Q: What is the target, and where is its site?

A: It is a winged helix-turn-helix domain-containing protein from Micrococcales. The site spans helices, loops and a little strand.

Q: Here are the sequences, each chain numbered sequentially.

Target: MPEDTTLHVGRCVLDPVARELTCDGEPVQLSPRELQLAHLLMSHADRVVTRREALEAVWGSAARENVLDVYIRYLRARLGADAIATARGIGYRFLG

Starting antibody Fv: VH: QVQLQESGPGLVAPSQSLSITCTVSGFSLSKNEMNWVRQPPGKGLEWLGMINAYEFTFYNSALKSRLSISKDNSKSQVFLKMNSLHTDDTARYYCAREYNSERFYWGQGTTLTVSS VL: DIVLTQSPASLSASVGETVTITCRASGNILDILAWYQQKQGKSPQLLVYSSSNLADGVPSRFSGSGSGTQYSLKINSLQPEDFGSYYCQHSLDLPATFGGGTKLEIK

Structure prediction before any mutation:
Amino acid sequence: MPEDTTLHVGRCVLDPVARELTCDGEPVQLSPRELQLAHLLMSHADRVVTRREALEAVWGSAARENVLDVYIRYLRARLGADAIATARGIGYRFLG
Amino acid sequence: QVQLQESGPGLVAPSQSLSITCTVSGFSLSKNEMNWVRQPPGKGLEWLGMINAYEFTFYNSALKSRLSISKDNSKSQVFLKMNSLHTDDTARYYCAREYNSERFYWGQGTTLTVSS
Amino acid sequence: DIVLTQSPASLSASVGETVTITCRASGNILDILAWYQQKQGKSPQLLVYSSSNLADGVPSRFSGSGSGTQYSLKINSLQPEDFGSYYCQHSLDLPATFGGGTKLEIK
């Protein structure tokens, strides 16, 4: 039996199998890496995801840390500035 | 020490299916992203798709309906399948290890000819 | 999709000359651009990653530079073994895309 794959956080619903994100019922177009990052953050929306954890899951263990920060900006541009909270010095939390 | 070796059928008729195996050593598939790229004779490089450490797959949108990538971590093997072959699919096919989303390390490639 | 526009498509130069190959990206790739050399009948071999980092074993006459959307590969003091094809590549996001290639011929 497959795990429940549909994620509901705030305004946003992600179906990772269909690779479809909607927020307020409207489709949101994401690049593949944006989708992977959104999926990770939404899967752990009950906590802050650390910068290292997010970077390793999406890009790899030695990838440059500024890549994560840029992709968080990309997600905020698509979803709204308040969709993702920064926990300064720690990481990010998806709010939706 | 890191090695990637592709093996495939060499010659296939149109409308049939391609299956190519990439066998790797010197690193763990469970922690690495693997890519497939092809190069038609005398032409440039075309990305086909990738499989990440968590078996999430992404494909070239023009070829997506015909492609399937999978892997077996315990055998250190990555698989490329392509259905409904055309003569245009004649190319050298490479697997490549992607390191930190910034560079590829390539196998030697295997040639596929699609011909009646 | 990020399109990489590589120029020139072909280039002819003499041993000892300096040549420059350019690669322009259609969007920001965060300086994550690689250069590969491909000899006839061989697989591509990494020369440069992340715009300017020389891969292990690559001669210092090769150098990469650039930022934003404009990148270059420079070969100083061209040697006979440098002929072949050169490709730029982006892989930060997907699809990974390649420049169209530059065939370098030695006079």

How are substitutions judged?

A: Each variant is compared with the reference, the best design so far. All structures and binding outcomes are computed, not measured. HC and LC mark the antibody's heavy and light chains; unmarked residues are the target's.

Q: HC Thr57's backbone hydrogen-bonds to Arg19, and HC Asn100 bonds to Ala62's backbone. Would you expect Thr57 to Gln with Asn100 to Ser, both HC, to help engagement?

A: No, predicted engagement is about unchanged, so the reference stays. HC Gln57 keeps the backbone bond, which needs no particular side chain, and HC Ser100 settles against Gly60.

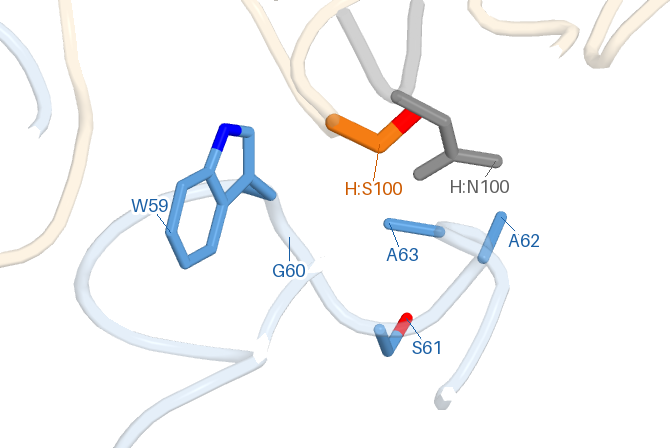
HC Asn100 to Ser near Gly60 and Ala62, with the old side chain gray, the new orange and target residues blue. Only one of the repeated predictions is pictured each time, with dashes for its possible hydrogen bonds; the discussion ignores those that don't recur across predictions.

Q: HC Phe58 rests on Pro32, and LC Leu30 on Val67 and Val70. Do HC Phe58 to Leu and LC Leu30 to Asp destabilize the association?

A: Yes, it is predicted to be far less stable, with no reliable placement. A charge against the valines is plausibly costly, though losing the ring may contribute.

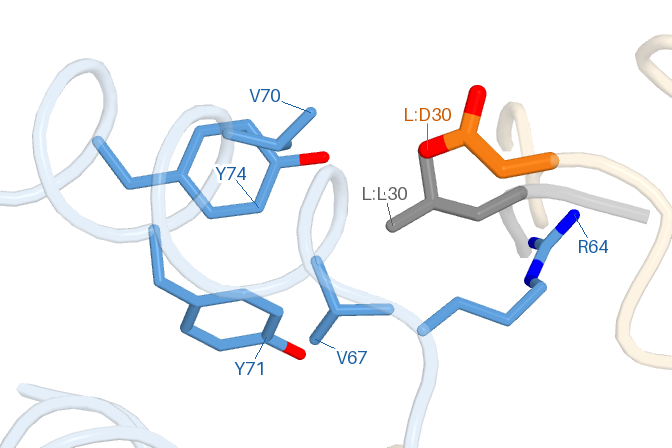
LC Leu30 to Asp, overlaid on the earlier pose, near Val67 and Val70.

Q: In CDR-H2, HC Glu55 has no steady contact and HC Phe56 lies against Arg19. Can I order HC Glu55 to Gly with HC Phe56 to Trp without losing binding?

A: Yes, predicted binding improves, making this the reference. HC Gly55 only grazes Arg19, but HC Trp56 covers Pro16, Arg19, Leu35, Gln36 and His39 and hydrogen-bonds to Pro16's backbone. The larger ring probably fills this surface better.

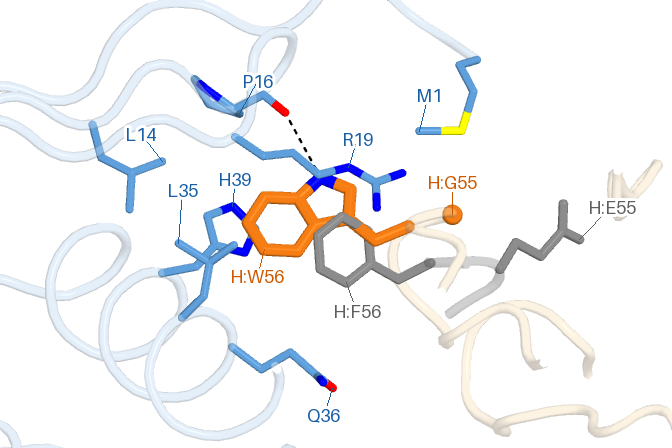
HC Phe56 to Trp and HC Glu55 to Gly near Pro16, Arg19 and His39.

Q: HC Glu33 forms a salt bridge with Arg33. Would HC Glu33 to Leu, plus HC Gly55 to Phe, bind better or worse?

A: Neither; the prediction is about the same, and the reference stands. HC Leu33 meets Gly60 and HC Phe55 meets Pro2. New LC backbone bonds to Arg33 may offset the lost bridge.

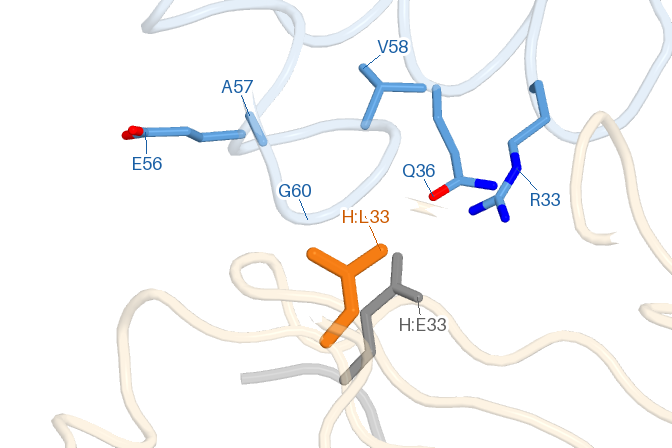
HC Glu33 to Leu near Arg33 and Gly60.

Q: HC Asn32 has no steady contact, while HC Trp56 covers the Pro16 patch. With HC Asn32 to Tyr and HC Trp56 to Phe, is binding tightened or loosened?

A: Loosened, by the prediction. HC Tyr32 finds no partner and HC Phe56 keeps only Arg19, suggesting that the smaller ring underfills the patch.

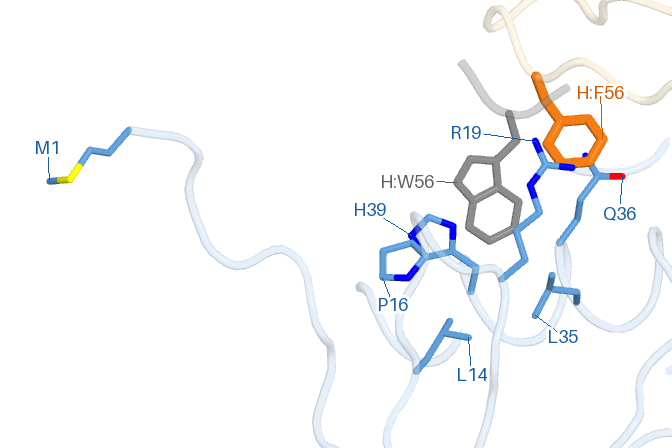
HC Trp56 to Phe near Pro16, Arg19 and Leu35.

Q: HC Met50 grazes Arg33, and LC Ser50 has no steady contact. Is HC Met50 to Phe with LC Ser50 to Gly a downgrade?

A: Yes, a predicted downgrade. HC Phe50 only skims Arg33 and Gln36, and LC Gly50 stays unengaged. Arg33 gains hydrogen bonds, but CDR-H2 loses contacts with Pro16, Gln36 and His39, perhaps displaced by the ring.

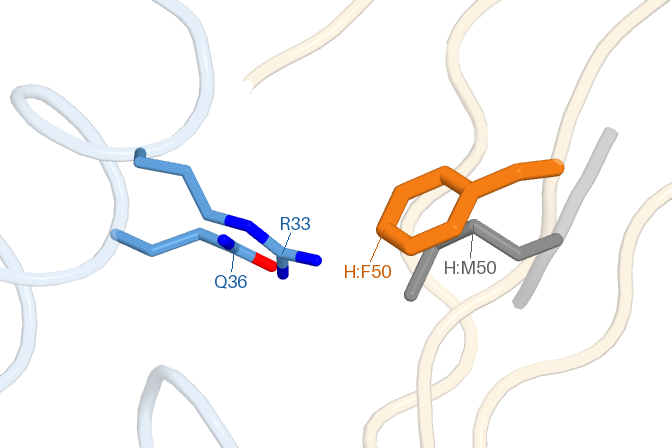
HC Met50 to Phe near Arg33 and Gln36.

Q: HC Glu33 pairs with Arg33; LC Leu92 lies against Tyr71, its backbone bonding to Trp59. Would HC Glu33 to Asp with LC Leu92 to Pro help?

A: No, predicted engagement is far poorer, with no dependable pose. Since the salt bridge seemed expendable earlier, proline distorting CDR-L3 is the likelier cause.

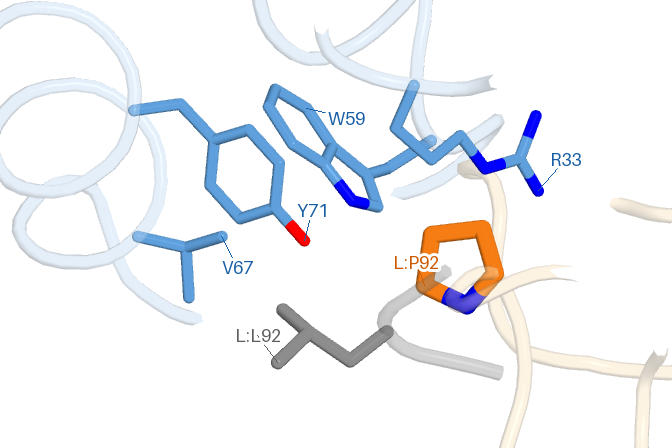
LC Leu92 to Pro, overlaid on the earlier pose, near Trp59 and Tyr71.

Q: HC Asn100 now brushes Gly60, Ser61 and Ala62. Does HC Asn100 to Ser, with HC Trp56 to Phe at the Pro16 patch, destabilize the association?

A: Yes, greatly, in the model. HC Ser100 meets Gly60, while HC Phe56 keeps only Pro16 and His39. Serine was tolerated before, which points to the lost tryptophan, though the contacts don't explain so large a drop.

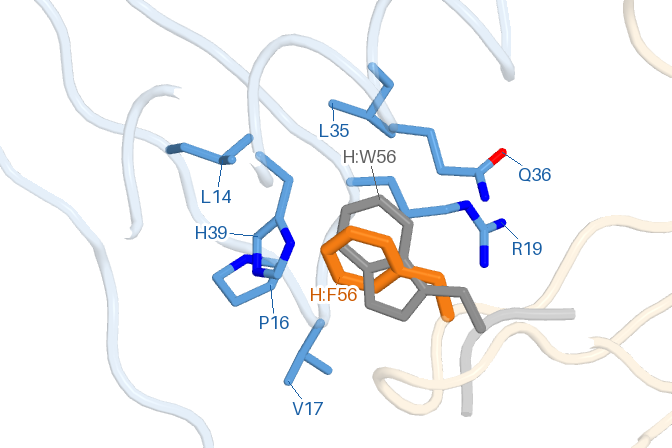
HC Trp56 to Phe near Pro16 and His39.

Q: HC Ala53 has no steady contact, and LC Leu92 sits by Trp59 and Tyr71. Can I safely order HC Ala53 to Lys with LC Leu92 to Ile?

A: Yes, binding is predicted to improve, and this becomes the reference. HC Lys53 stays unengaged. LC Ile92 adds a backbone bond to Tyr71, and nearby LC side chains reach Ala62 and Ala63. Isoleucine's branching may settle the loop, though neither substitution is isolated.

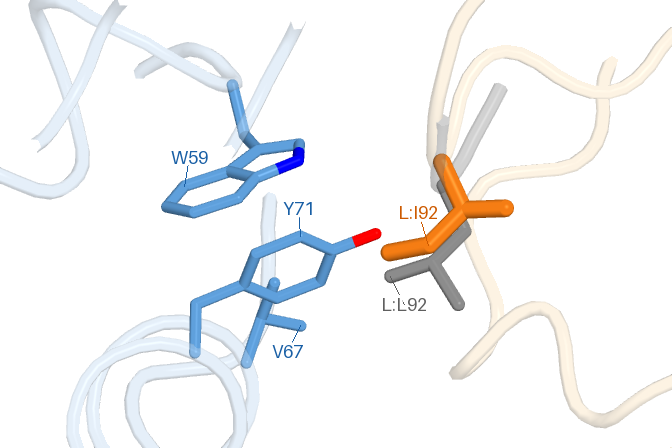
LC Leu92 to Ile near Trp59 and Tyr71.

Q: HC Ser101 touches Trp59 and bonds to Val58's backbone; LC Asp93 hydrogen-bonds to Ser31, Tyr71 and Arg33's backbone. Would HC Ser101 to Leu with LC Asp93 to Tyr bind better or worse?

A: Far worse in the prediction, and the pose is uncertain. Both replace small polar groups with bulk, probably breaking those bonds.

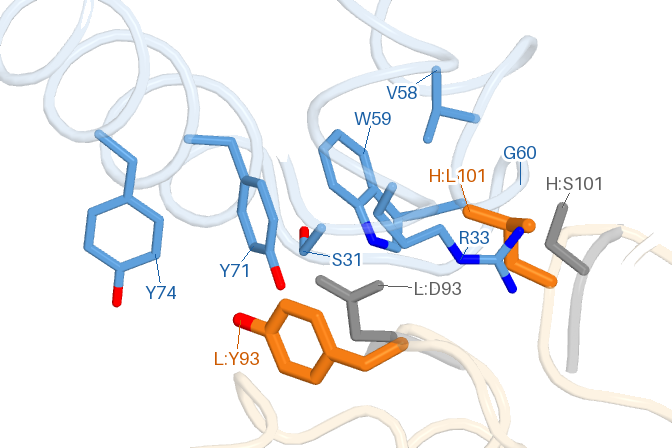
LC Asp93 to Tyr and HC Ser101 to Leu, overlaid on the earlier pose, near Ser31, Trp59 and Tyr71.

Q: HC Tyr54 leans on His39, and framework residue LC Tyr49 on Ala62. Do HC Tyr54 to Phe and LC Tyr49 to Val tighten or loosen binding?

A: Neither, by the prediction, so the reference holds. HC Phe54 keeps His39, suggesting the hydroxyl is dispensable; LC Val49 hardly reaches Ala62.

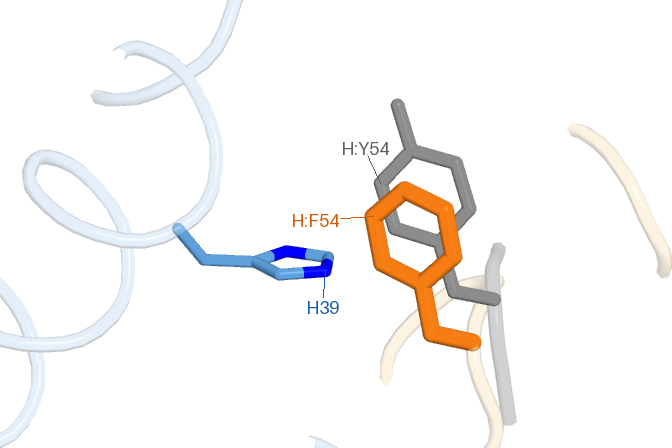
HC Tyr54 to Phe beside His39.

Q: LC Ser50 skims Ala62 and Ala63, and LC Asp93 bonds to Ser31, Arg33 and Tyr71. Is LC Ser50 to Leu with LC Asp93 to Tyr a downgrade?

A: Yes, a large predicted one, without a trustworthy pose. LC Tyr93 recurs in this round, implicating the lost carboxylate, though leucine may also hurt.

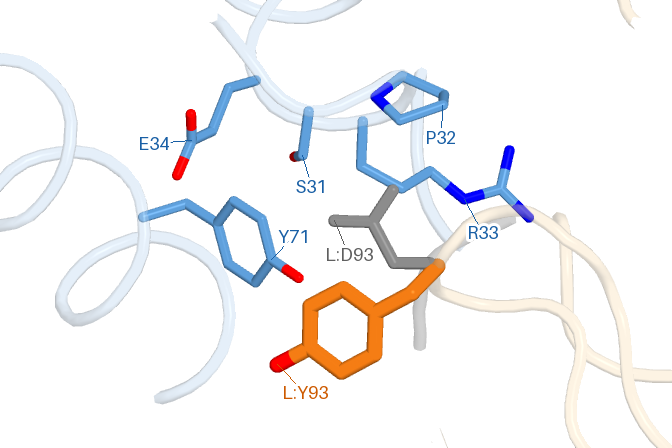
LC Asp93 to Tyr, overlaid on the earlier pose, near Ser31, Arg33 and Tyr71.

Q: HC Trp56 contacts Pro16, Leu35 and His39, and LC Ser50 skims the alanines. Would HC Trp56 to Asp with LC Ser50 to Gly help?

A: No, it should greatly hinder engagement; the model finds no convincing arrangement. A small charged group probably cannot replace the ring on this partly hydrophobic patch.

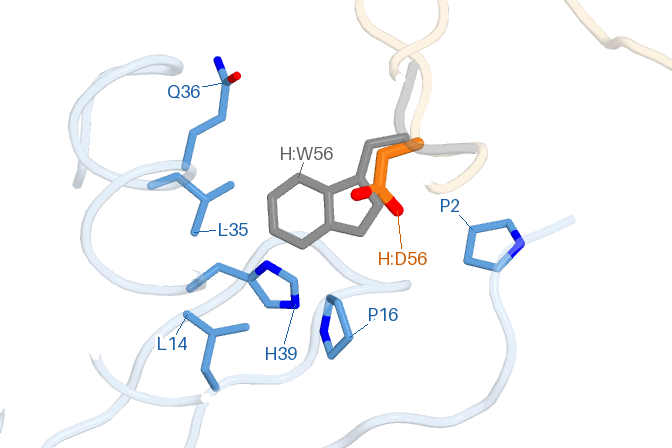
HC Trp56 to Asp, overlaid on the earlier pose, near Pro16, Leu35 and His39.

Q: LC Leu30 covers Val67 and Val70, with LC Ser50 by the alanines. Do LC Leu30 to Asp and LC Ser50 to Leu destabilize the association?

A: Yes, predicted stability falls sharply. LC Asp30 only brushes Arg64, Asn66 and Val67. LC Leu50 reaches Arg64, but neighbors lose contacts with Ser61, Ala62 and Ala63. Uncovered valines and a crowded loop could both contribute.

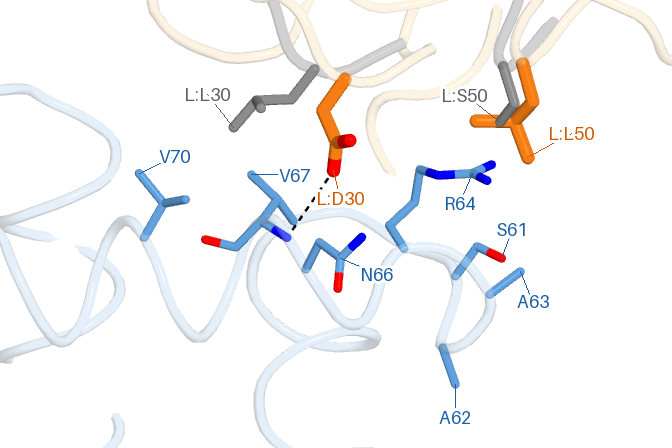
LC Leu30 to Asp and LC Ser50 to Leu near Arg64, Val67 and Val70.

Q: HC Asn100 touches Gly60 and bonds to Ser61; LC Ile92 engages Trp59 and Tyr71. Can I safely order HC Asn100 to Thr with LC Ile92 to Met?

A: No, predicted binding drops. HC Thr100 touches Ser61 without bonding, and LC Met92 trades the backbone bond to Tyr71 for one to Arg33. Either loss might matter.

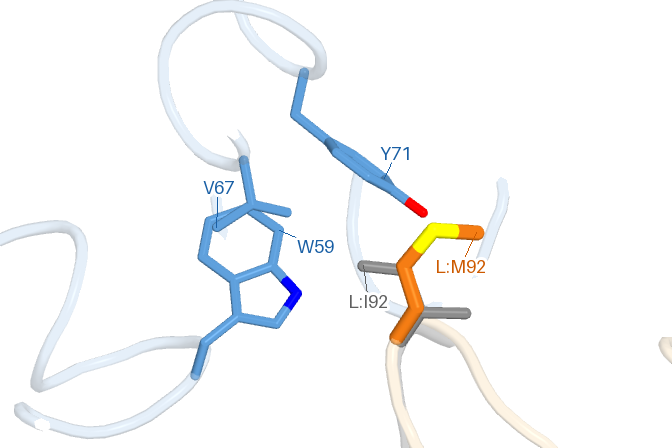
LC Ile92 to Met near Trp59 and Tyr71.

Q: Would HC Trp56 to Ser at the Pro16 patch, with LC Ile92 to Thr beside Tyr71, bind better or worse?

A: Far worse, as modelled. LC Thr92 preserves isoleucine's contacts, whereas HC Ser56 scarcely reaches Pro16, so the vacated patch is the likelier cause.

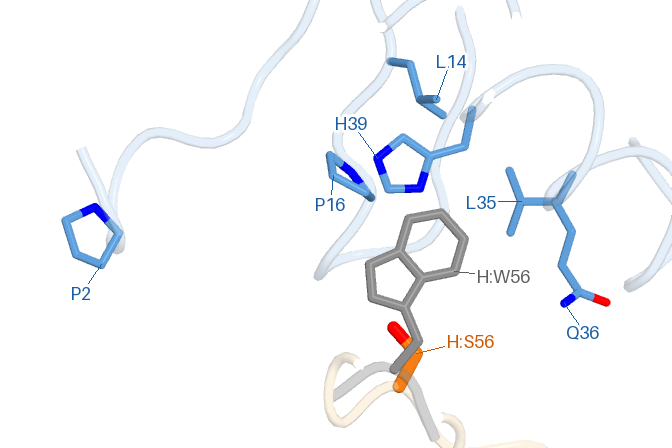
HC Trp56 to Ser near Pro16, Leu35 and His39.

Q: LC Ser51 has no steady contact, and LC Leu94 rests on Pro32. Do LC Ser51 to Ala and LC Leu94 to Tyr tighten or loosen binding?

A: They tighten it, by the prediction, giving a new reference. LC Ala51 stays unengaged, while LC Tyr94 spans Pro32 and Arg33. Aromatic rings suit both proline and arginine, a plausible explanation.

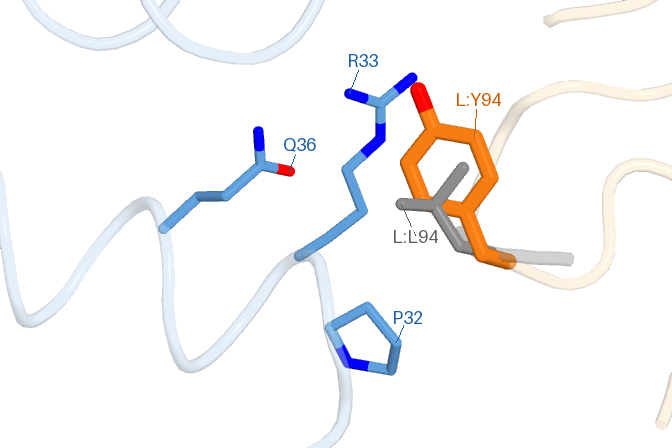
LC Leu94 to Tyr near Pro32 and Arg33.

Q: Which design is best overall?

A: That last one, predicted to bind far better than the start, with a confidently modelled interface. It carries HC Lys53, Gly55 and Trp56, and LC Ala51, Ile92 and Tyr94.

Final sequence: VH: QVQLQESGPGLVAPSQSLSITCTVSGFSLSKNEMNWVRQPPGKGLEWLGMINKYGWTFYNSALKSRLSISKDNSKSQVFLKMNSLHTDDTARYYCAREYNSERFYWGQGTTLTVSS VL: DIVLTQSPASLSASVGETVTITCRASGNILDILAWYQQKQGKSPQLLVYSASNLADGVPSRFSGSGSGTQYSLKINSLQPEDFGSYYCQHSIDYPATFGGGTKLEIK

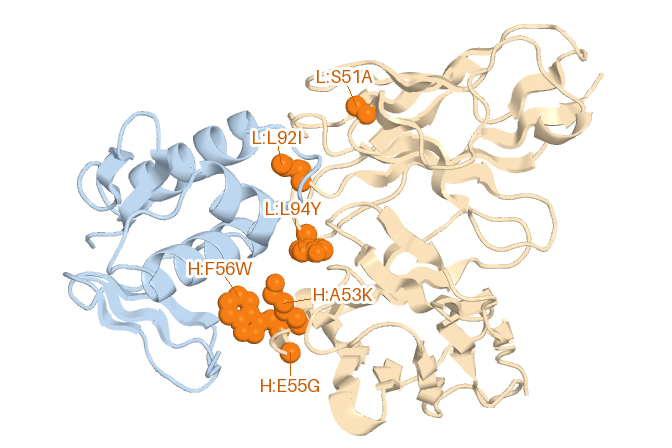
The final complex, target pale blue and binder pale orange, with side chains that differ from the start as orange spheres.

Q: What does this target want from a binder?

A: The predictions favor tryptophan at HC 56 over Pro16, Leu35 and His39, aromatics at HC 58 and LC 94 around Pro32, leucine at LC 30 on the valines, and isoleucine at LC 92 against Tyr71. The best design also keeps polar partners: HC Glu98 for Arg33, HC Asn100 for Ser61, HC Ser101 for Arg33 and Trp59, and LC Asp93 for Ser31 and Tyr71.

Because substitutions came in pairs, individual credit is inferred. Still, the predictions argue against shrinking HC 56, aspartate at LC 30, proline at LC 92, and bulk at LC 93 or position 50 of either chain.